Substitutions in an antibody Fv against a cyanobacterial RecD2 OB-fold protein

The target is an ATP-dependent RecD2 DNA helicase OB-fold domain-containing protein from Cyanophyceae.

Target sequence: MSTPQSVTTQQVNATPQYETIAGVVERLTFHSEESGYTVARLTRPRTTDLTTIVGSFANIQPGQTLQLTGFWRDHPQHGPQFQVVNYLSLD

Starting Fv, numbered sequentially along each chain: VH: QVQLKQSDAELVKPGASVKISCKASGYIFTHNYMHWVKQKPEQGLDWIGYIDTFNLNAKYNEKFKDKVTLTADKSSSTASMHLNSLTSEDSAVYFCKRTRGNRFYWGQGTTLTVSS VL: DILMTQSHKFMSTSVGDRVSITCKASQDISNKLAWYQQKPGRSPKVLIYSATTRVTGVPDRFTGSGSGTDFTLTISNVQSEDLTDYFCQQWYSLPLTFGVGTKLELK

The two are predicted to dock like this:
């Protein structure tokens, strides 16, 4: 039985504000130990390319399996990224 | 429907500071970057910078770094551009804009006139 | 900074004609180019993004082509409302930069 994570109410539009993705951290492109700010590459099921994720992570290492809650947006230069709001380790 | 409504035209004296605002509606404000562009007649368009409305960090074109400060207020869905130490070279029309996928939205422009 | 060059500041044409407006980047920008139209006193409007992809609602007489450094906006069957300003913009790297524009005028 899967337990859908109940979403905190986010009532800006009729559509859900956040979505959930999961995958394995391939590598860190950038990580600030001071702020936790991280840019990383994620391997996802049924995708051909790595997914760029951006967010604040206290502990993140290649090989971790993460469930990420956030939203997609287009970085002005680097293109599609998943902005992480919350995460859970699935290891 | 997405709208970007900018503040009214400004007439100011040299040396002063001004704030130009851009109020967003029709989308989730924190899910997009807000860009600012300067347009002078016959000199074309200059990209000023953007603000990440989720984390409030800004990125600036180097030529505007000491002139401009970009801010955003999530509660009012408003991005603002602050220009300091105004000179006649700052007289221009200023636009805010956002892009999401194949959708492109511009504010109506704010005319700034710096005159002694 | 990547310099975007539009070699013709003015171009003359007639209604019904086919005209091509060019834009050259100072380095390879792949397909990271947009074409804008701007009417006097109005905000810019994106016609084409990613060099060749027409924005929804833009008439099919507007066609973008090119990649790398050389890009072209072609307007077939020019209409009177097309007699205005056109400029390119690269989004390959920061700072984002624009061409100075080409004004399309009635012959």
């Amino acid at each position: 039985m899967s337990t859908p994570q109940s979403v905190t109410t986010q009532q800006v539009n009729a559509t859900p504000q956040y979505e959930t993705i999961a995958g394995v951290v391939e590598r860190l492109t950038f990580h600030s130990e001071e702020s936790g700010y991280t840019v990383a590459r994620l391997t996802r099921p049924r995708t051909t390319d790595l997914t760029t994720i951006v967010g604040s992570f206290a502990n993140i290492q290649p090989g971790q399996t993460l469930q990420l809650t956030g939203f997609w947006r287009d970085h002005p230069q680097h293109g599609p990224q998943f902005q992480v709001v919350n995460y859970l380790s699935l290891d | 429907q997405v709208q970007l409504k900018q503040s009214d035209a400004e007439l100011v004296k040299p040396g002063a500071s001004v704030k130009i605002s851009c109020k967003a509606s029709g989308y989730i404000f924190t899910h997009n970057y807000m860009h600012w562009v300067k347009q002078k007649p016959e000199q074309g368009l200059d990209w000023i910078g953007y603000i990440d409305t989720f984390n409030l960090n800004a990125k600036y074109n180097e030529k505007f770094k000491d002139k401009v400060t970009l801010t955003a207020d999530k509660s009012s869905s408003t991005a603002s551009m602050h220009l300091n130490s105004l000179t006649s070279e700052d007289s221009a029309v200023y636009f805010c804009k956002r892009t999401r996928g194949n959708r492109f939205y511009w504010g109506q422009g704010t005319t700034l006139t710096v005159s002694s | 900074d990547i310099l975007m060059t539009q070699s013709h500041k003015f171009m003359s044409t007639s209604v019904g004609d086919r005209v091509s407006i060019t834009c050259k980047a100072s380095q390879d920008i792949s397909n990271k180019l947009a074409w804008y139209q701007q009417k006097p006193g109005r905000s810019p409007k994106v016609l084409i993004y990613s060099a060749t992809t027409r924005v929804t609602g833009v008439p099919d007489r507007f066609t973008g082509s090119g990649s790398g450094t050389d890009f072209t906006l072609t307007i077939s069957n020019v209409q009177s409302e097309d007699l205005t300003d056109y400029f390119c913009q690269q989004w390959y790297s920061l700072p984002l930069t624009f061409g100075v524009g080409t004004k399309l005028e009635l012959k």

All structures and effects here are computed, and none rests on measurement.

With heavy-chain H31N, the binder is predicted to bind less tightly than the starting design, which remains the baseline. Heavy-chain His31, in CDR-H1, rests against target Gln17, Tyr18 and Phe71, but the asparagine candidate cannot be placed reliably. A small polar amide probably covers these aromatic residues less well than a ring does.

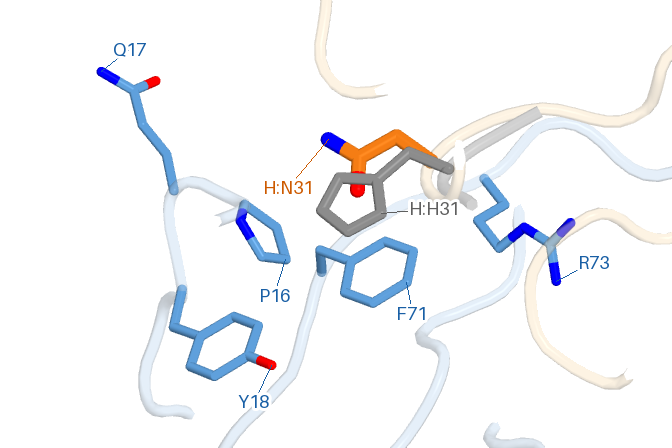
Heavy-chain H31N near target Gln17, Tyr18 and Phe71, with the old side chain gray, the new one orange and the target's residues blue. Only one of the repeated predictions is pictured each time, with dashes for its possible hydrogen bonds; only those that persist from model to model count as bonds in the text.

The next candidate carries heavy-chain H31Y, and the computed outcome is a decline. Its position on the target is uncertain, so the baseline keeps histidine. Aromatic character alone is evidently not enough beside target Tyr18 and Phe71, where tyrosine may be too bulky.

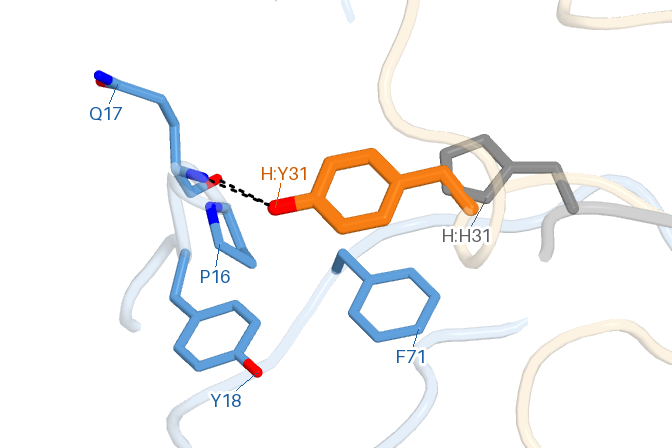
Heavy-chain H31Y near target Gln17, Tyr18 and Phe71.

The heavy-chain H31M/Y33F/Y50F variant's predicted affinity increases, making it the baseline. Heavy-chain Met31 still meets target Tyr18 and Phe71 but trades Gln17 for Pro16. Heavy-chain Phe33 keeps its contacts from target Arg73 through Pro76, and heavy-chain Phe50, in CDR-H2, stays against Pro76. As the pose shifts, heavy-chain Ile28 leaves target Gln17, and heavy-chain Gly101 loses a backbone hydrogen bond to target Asp74. Less polar side chains may suit these prolines and aromatic rings, though no substitution can be credited separately.

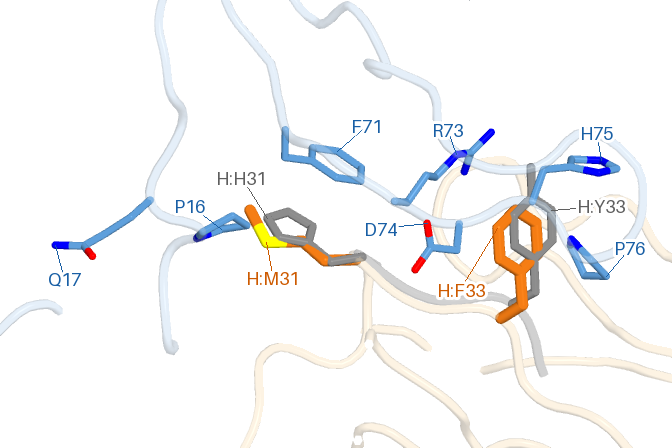
Heavy-chain Y33F and H31M with target Pro16, Phe71 and Arg73 through Pro76.

For heavy-chain T30L/F33M/G101D, the prediction is sharply reduced binding, so the baseline stands. Heavy-chain Thr30 and Gly101 only graze target Phe71 and Asp74, respectively, while heavy-chain Phe33 lies along target Arg73 through Pro76. No dependable pose emerges for the candidate. Losing the ring could hurt, as could placing a negative charge near target Asp74.

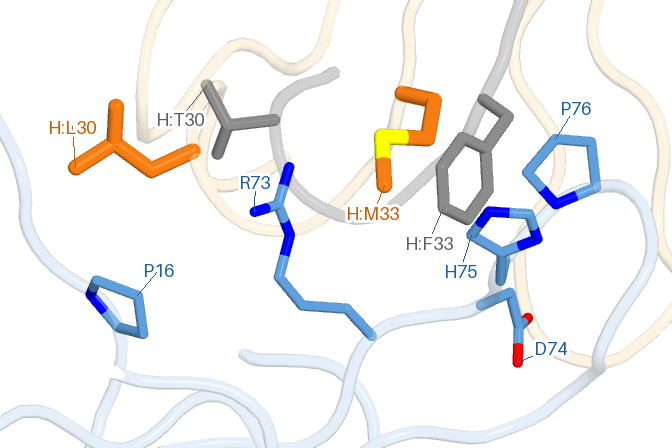
Heavy-chain F33M and T30L near target Pro16 and Arg73 through Pro76.

Under heavy-chain F50L/D52S with light-chain L94K, the modelled interface becomes much weaker, and the candidate is dropped. In the baseline, heavy-chain Phe50 meets target Pro76, heavy-chain Asp52 forms a salt bridge with target Arg73, and light-chain Leu94, in CDR-L3, touches target Gln77. Serine cannot supply that charge pairing, but with several changes and an uncertain pose, the cause stays open.

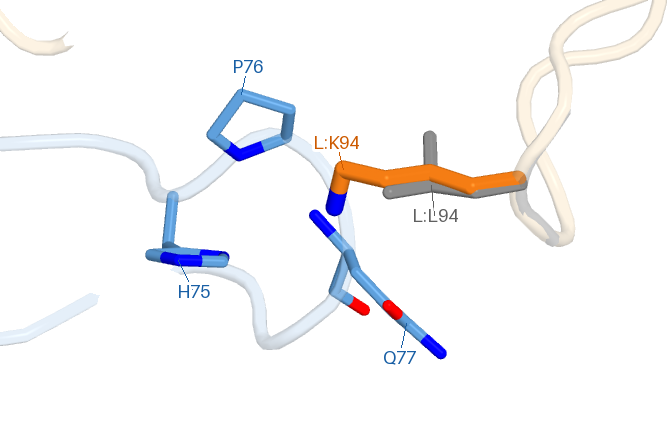
Light-chain L94K, laid onto the earlier pose, near target His75, Pro76 and Gln77.

With heavy-chain F50M, the binder is expected to bind far less tightly, so phenylalanine stays. Its contact with target Pro76 gives way to a complex that cannot be modelled with confidence. Proline stacks well on aromatic faces, which suggests that this position needs a ring as well as hydrophobicity.

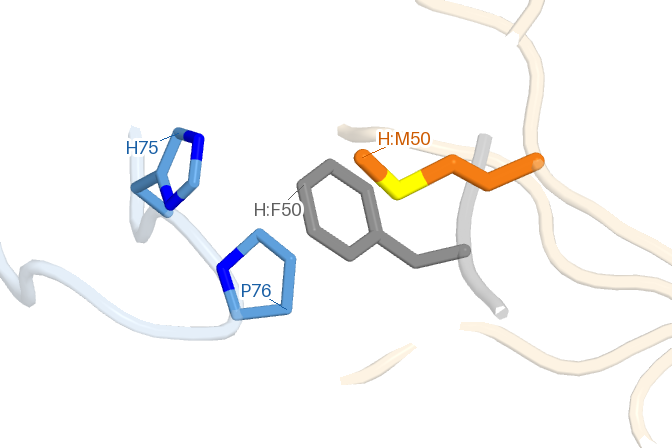
Heavy-chain F50M near target His75 and Pro76.

Light-chain L94Q comes next, and the predicted outcome is a steep decline. The baseline retains leucine against target Gln77, while the candidate finds no convincing pose. Although two glutamines could hydrogen-bond, nonpolar contact seems more useful here.

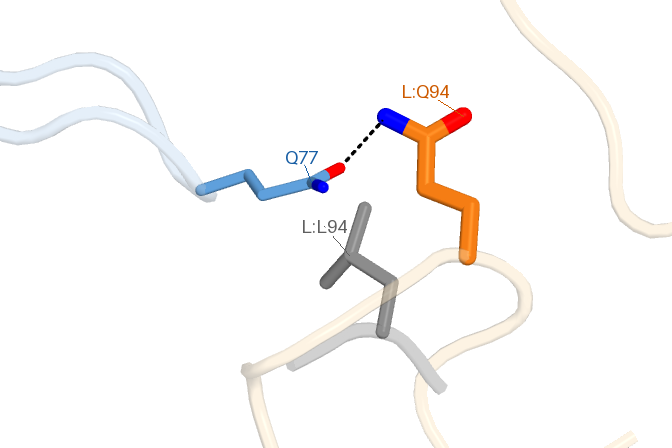
Light-chain L94Q near target Gln77.

The light-chain L94P variant's computed affinity decreases, and it too is set aside. Its placement is doubtful, although the loss is smaller than with glutamine. Proline is nonpolar, but it may lack leucine's reach toward target Gln77 or constrain CDR-L3 unfavorably.

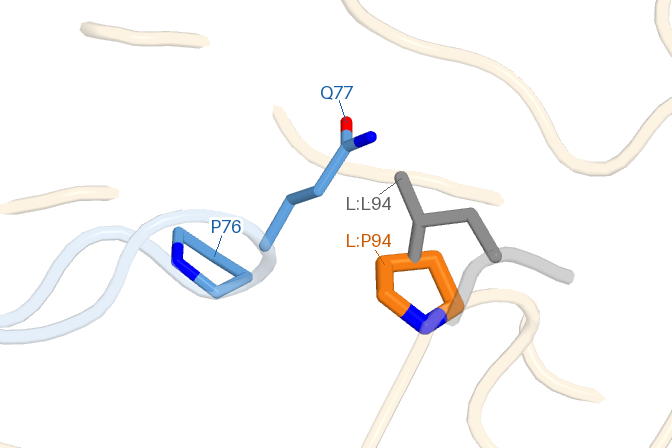
Light-chain L94P near target Pro76 and Gln77.

For heavy-chain I28Y, the prediction is enhanced binding, and the candidate becomes the baseline. Where isoleucine meets only target Pro16, tyrosine lies along Asn13, Ala14, Thr15 and Pro16. The broad ring probably helps by covering more of this target loop.

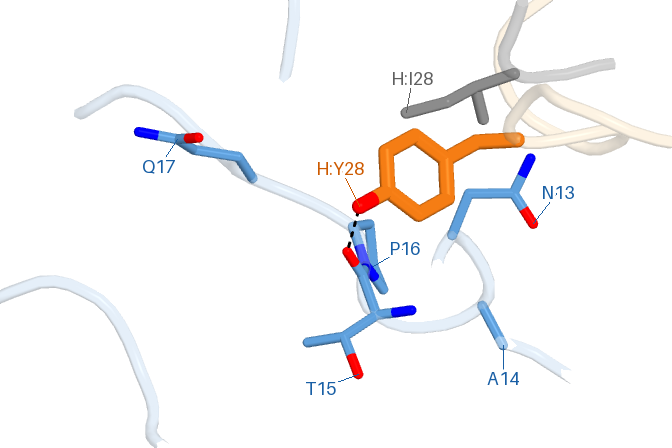
Heavy-chain I28Y beside target Asn13 through Gln17.

Under heavy-chain T30G/F54Y/K59M, the predicted interface becomes stronger, and all three substitutions carry forward. Heavy-chain Gly30 gives up threonine's slight contact with target Phe71, while heavy-chain Tyr54, in CDR-H2, keeps phenylalanine's partners, target Phe71, Gln83 and Val85. Heavy-chain Met59 settles against target Gln77, where lysine had no lasting contact. Light-chain Leu94 also reaches target Pro76, and heavy-chain Tyr28 loses target Asn13. Added nonpolar contact around the target's Pro76 loop is a plausible explanation, but the individual contributions are unknown.

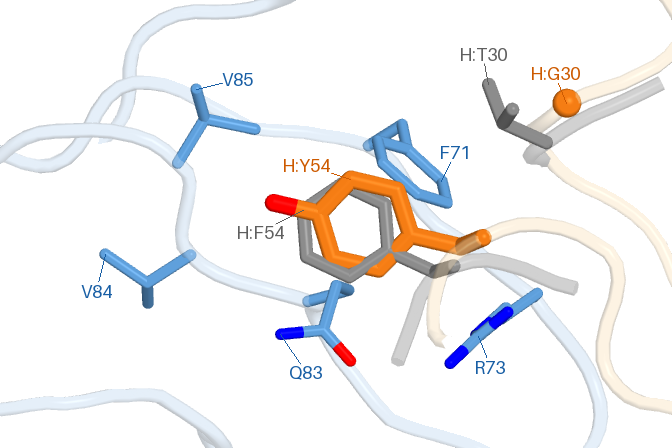
Heavy-chain F54Y and T30G near target Phe71, Gln83 and Val85.

With heavy-chain G26A/D52H/Y54F, the binder is predicted to bind much less tightly, leaving the baseline unchanged. The candidate has no trustworthy pose. Heavy-chain Gly26 has no regular partner on the target, and earlier baselines accommodate phenylalanine at heavy-chain position 54. Suspicion therefore falls on losing the salt bridge from heavy-chain Asp52 to target Arg73, though that change is not isolated.

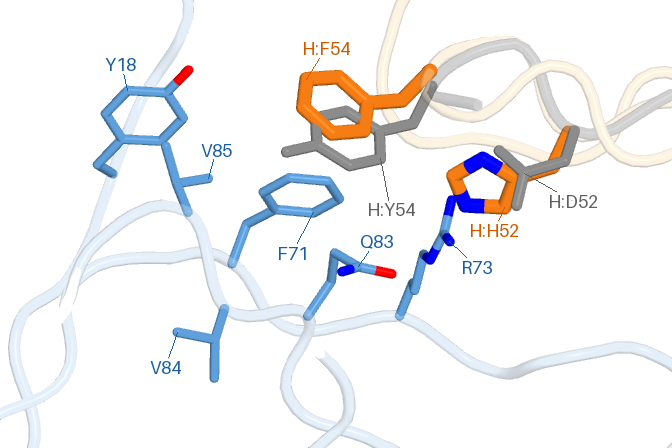
Heavy-chain Y54F and D52H, laid onto the earlier pose, near target Phe71, Arg73, Gln83 and Val85.

Heavy-chain Y54L is then introduced, and the computed outcome is a decline, so tyrosine stays. Leucine keeps target Phe71 and Gln83 but exchanges Val85 for Arg73. An aromatic ring may span this strand surface better than a shorter, branched side chain.

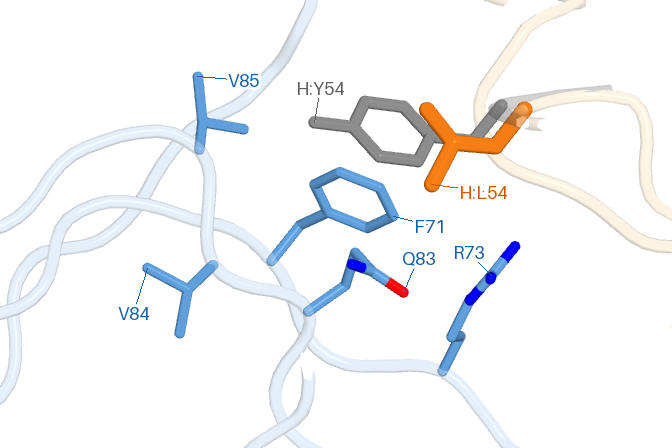
Heavy-chain Y54L with target Phe71, Arg73, Gln83 and Val85.

The heavy-chain N32D variant's predicted affinity increases, and it takes over as the baseline. The pose shifts, yet this CDR-H1 residue only brushes target Arg73 both before and after. The contacts do not explain the gain, although a negative charge near the arginine could help without forming a salt bridge.

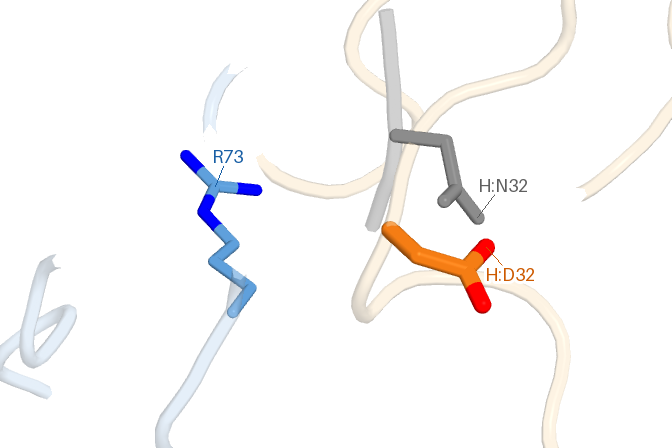
Heavy-chain N32D near target Arg73.

For heavy-chain G26S/F33Y/Y105R, the prediction is greatly reduced binding, and the baseline holds. Heavy-chain Tyr33 preserves phenylalanine's contacts with target Arg73, His75 and Pro76, and neither residue at heavy-chain position 105 engages the target consistently. Heavy-chain Ser26 loses glycine's faint touch on target Asn13. The pose also moves, and heavy-chain Tyr28 comes away from target Ala14, Thr15 and Pro16. That separation may account for the drop, whichever substitution causes it.

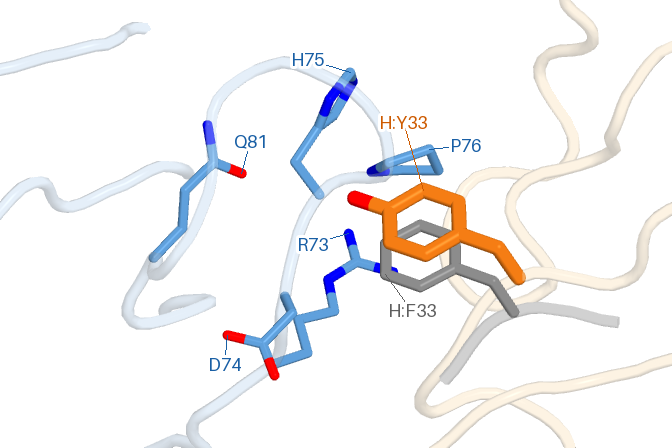
Heavy-chain F33Y beside target Arg73 through Pro76.

Under heavy-chain M31K/D52S/Y54K, the modelled interface becomes far weaker, and nothing carries forward. Lysines replace the side chains flanking target Phe71, serine removes the salt bridge to target Arg73, and the pose becomes unreliable. Positive charge probably suits neither the aromatic patch nor the nearby arginine.

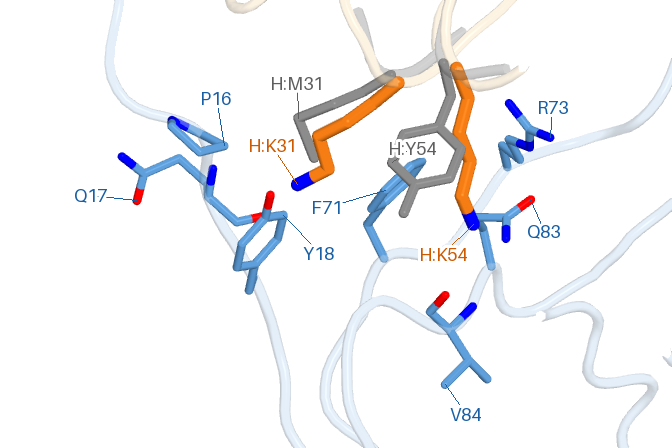
Heavy-chain Y54K and M31K, laid onto the earlier pose, near target Tyr18, Phe71, Arg73 and Gln83.

With heavy-chain Y28I/D32S/F104N, the binder is expected to bind far less tightly, so the baseline is kept. In a shifted pose, heavy-chain Ile28 retains target Pro16 but loses Ala14 and Thr15. Heavy-chain Ser32 still skims target Arg73, now without a charge, and heavy-chain position 104 has no stable target contact either way. Removing two separately favorable residues likely contributes, though replacing phenylalanine could also disturb CDR-H3.

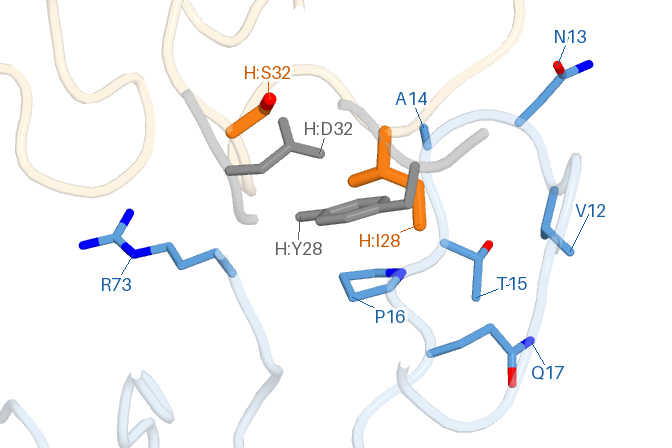
Heavy-chain Y28I and D32S near target Ala14, Thr15, Pro16 and Arg73.

The best design overall carries heavy-chain I28Y/T30G/H31M/N32D/Y33F/Y50F/F54Y/K59M with the original light chain. It has a confidently modelled interface and is predicted to bind far better than the starting Fv.

Final sequence: VH: QVQLKQSDAELVKPGASVKISCKASGYYFGMDFMHWVKQKPEQGLDWIGFIDTYNLNAMYNEKFKDKVTLTADKSSSTASMHLNSLTSEDSAVYFCKRTRGNRFYWGQGTTLTVSS VL: DILMTQSHKFMSTSVGDRVSITCKASQDISNKLAWYQQKPGRSPKVLIYSATTRVTGVPDRFTGSGSGTDFTLTISNVQSEDLTDYFCQQWYSLPLTFGVGTKLELK

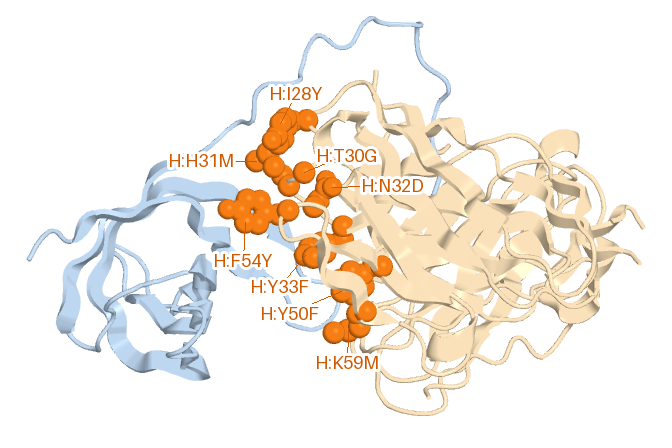
The whole final complex, with the target pale blue, the binder pale orange and side chains that differ from the start as orange spheres.

For this target, the predictions favor broad aromatic and nonpolar coverage, with negative charge near its Arg73. On the heavy chain, that means Tyr28 along target Ala14 through Pro16, flexible Met31 against target Pro16, Tyr18 and Phe71, and a ring at position 54 across target Phe71, Gln83 and Val85. Target Pro76 is surrounded by the rings of heavy-chain Phe33, His35 and Phe50, while heavy-chain Met59 and light-chain Leu94 offer nonpolar surface to target Gln77. Heavy-chain Asp52 pairs with target Arg73, with heavy-chain Asp32 close by, and heavy-chain Arg100 hydrogen-bonds to the backbone of target Trp72. Heavy-chain His35 and Arg100 are never varied, so their importance is untested.

The predictions disfavor replacing the rings at heavy-chain positions 28, 50 and 54 with aliphatic side chains, asparagine or tyrosine at heavy-chain position 31, and glutamine or proline at light-chain position 94. Every candidate lacking heavy-chain Asp52 also fares much worse, although always alongside other substitutions.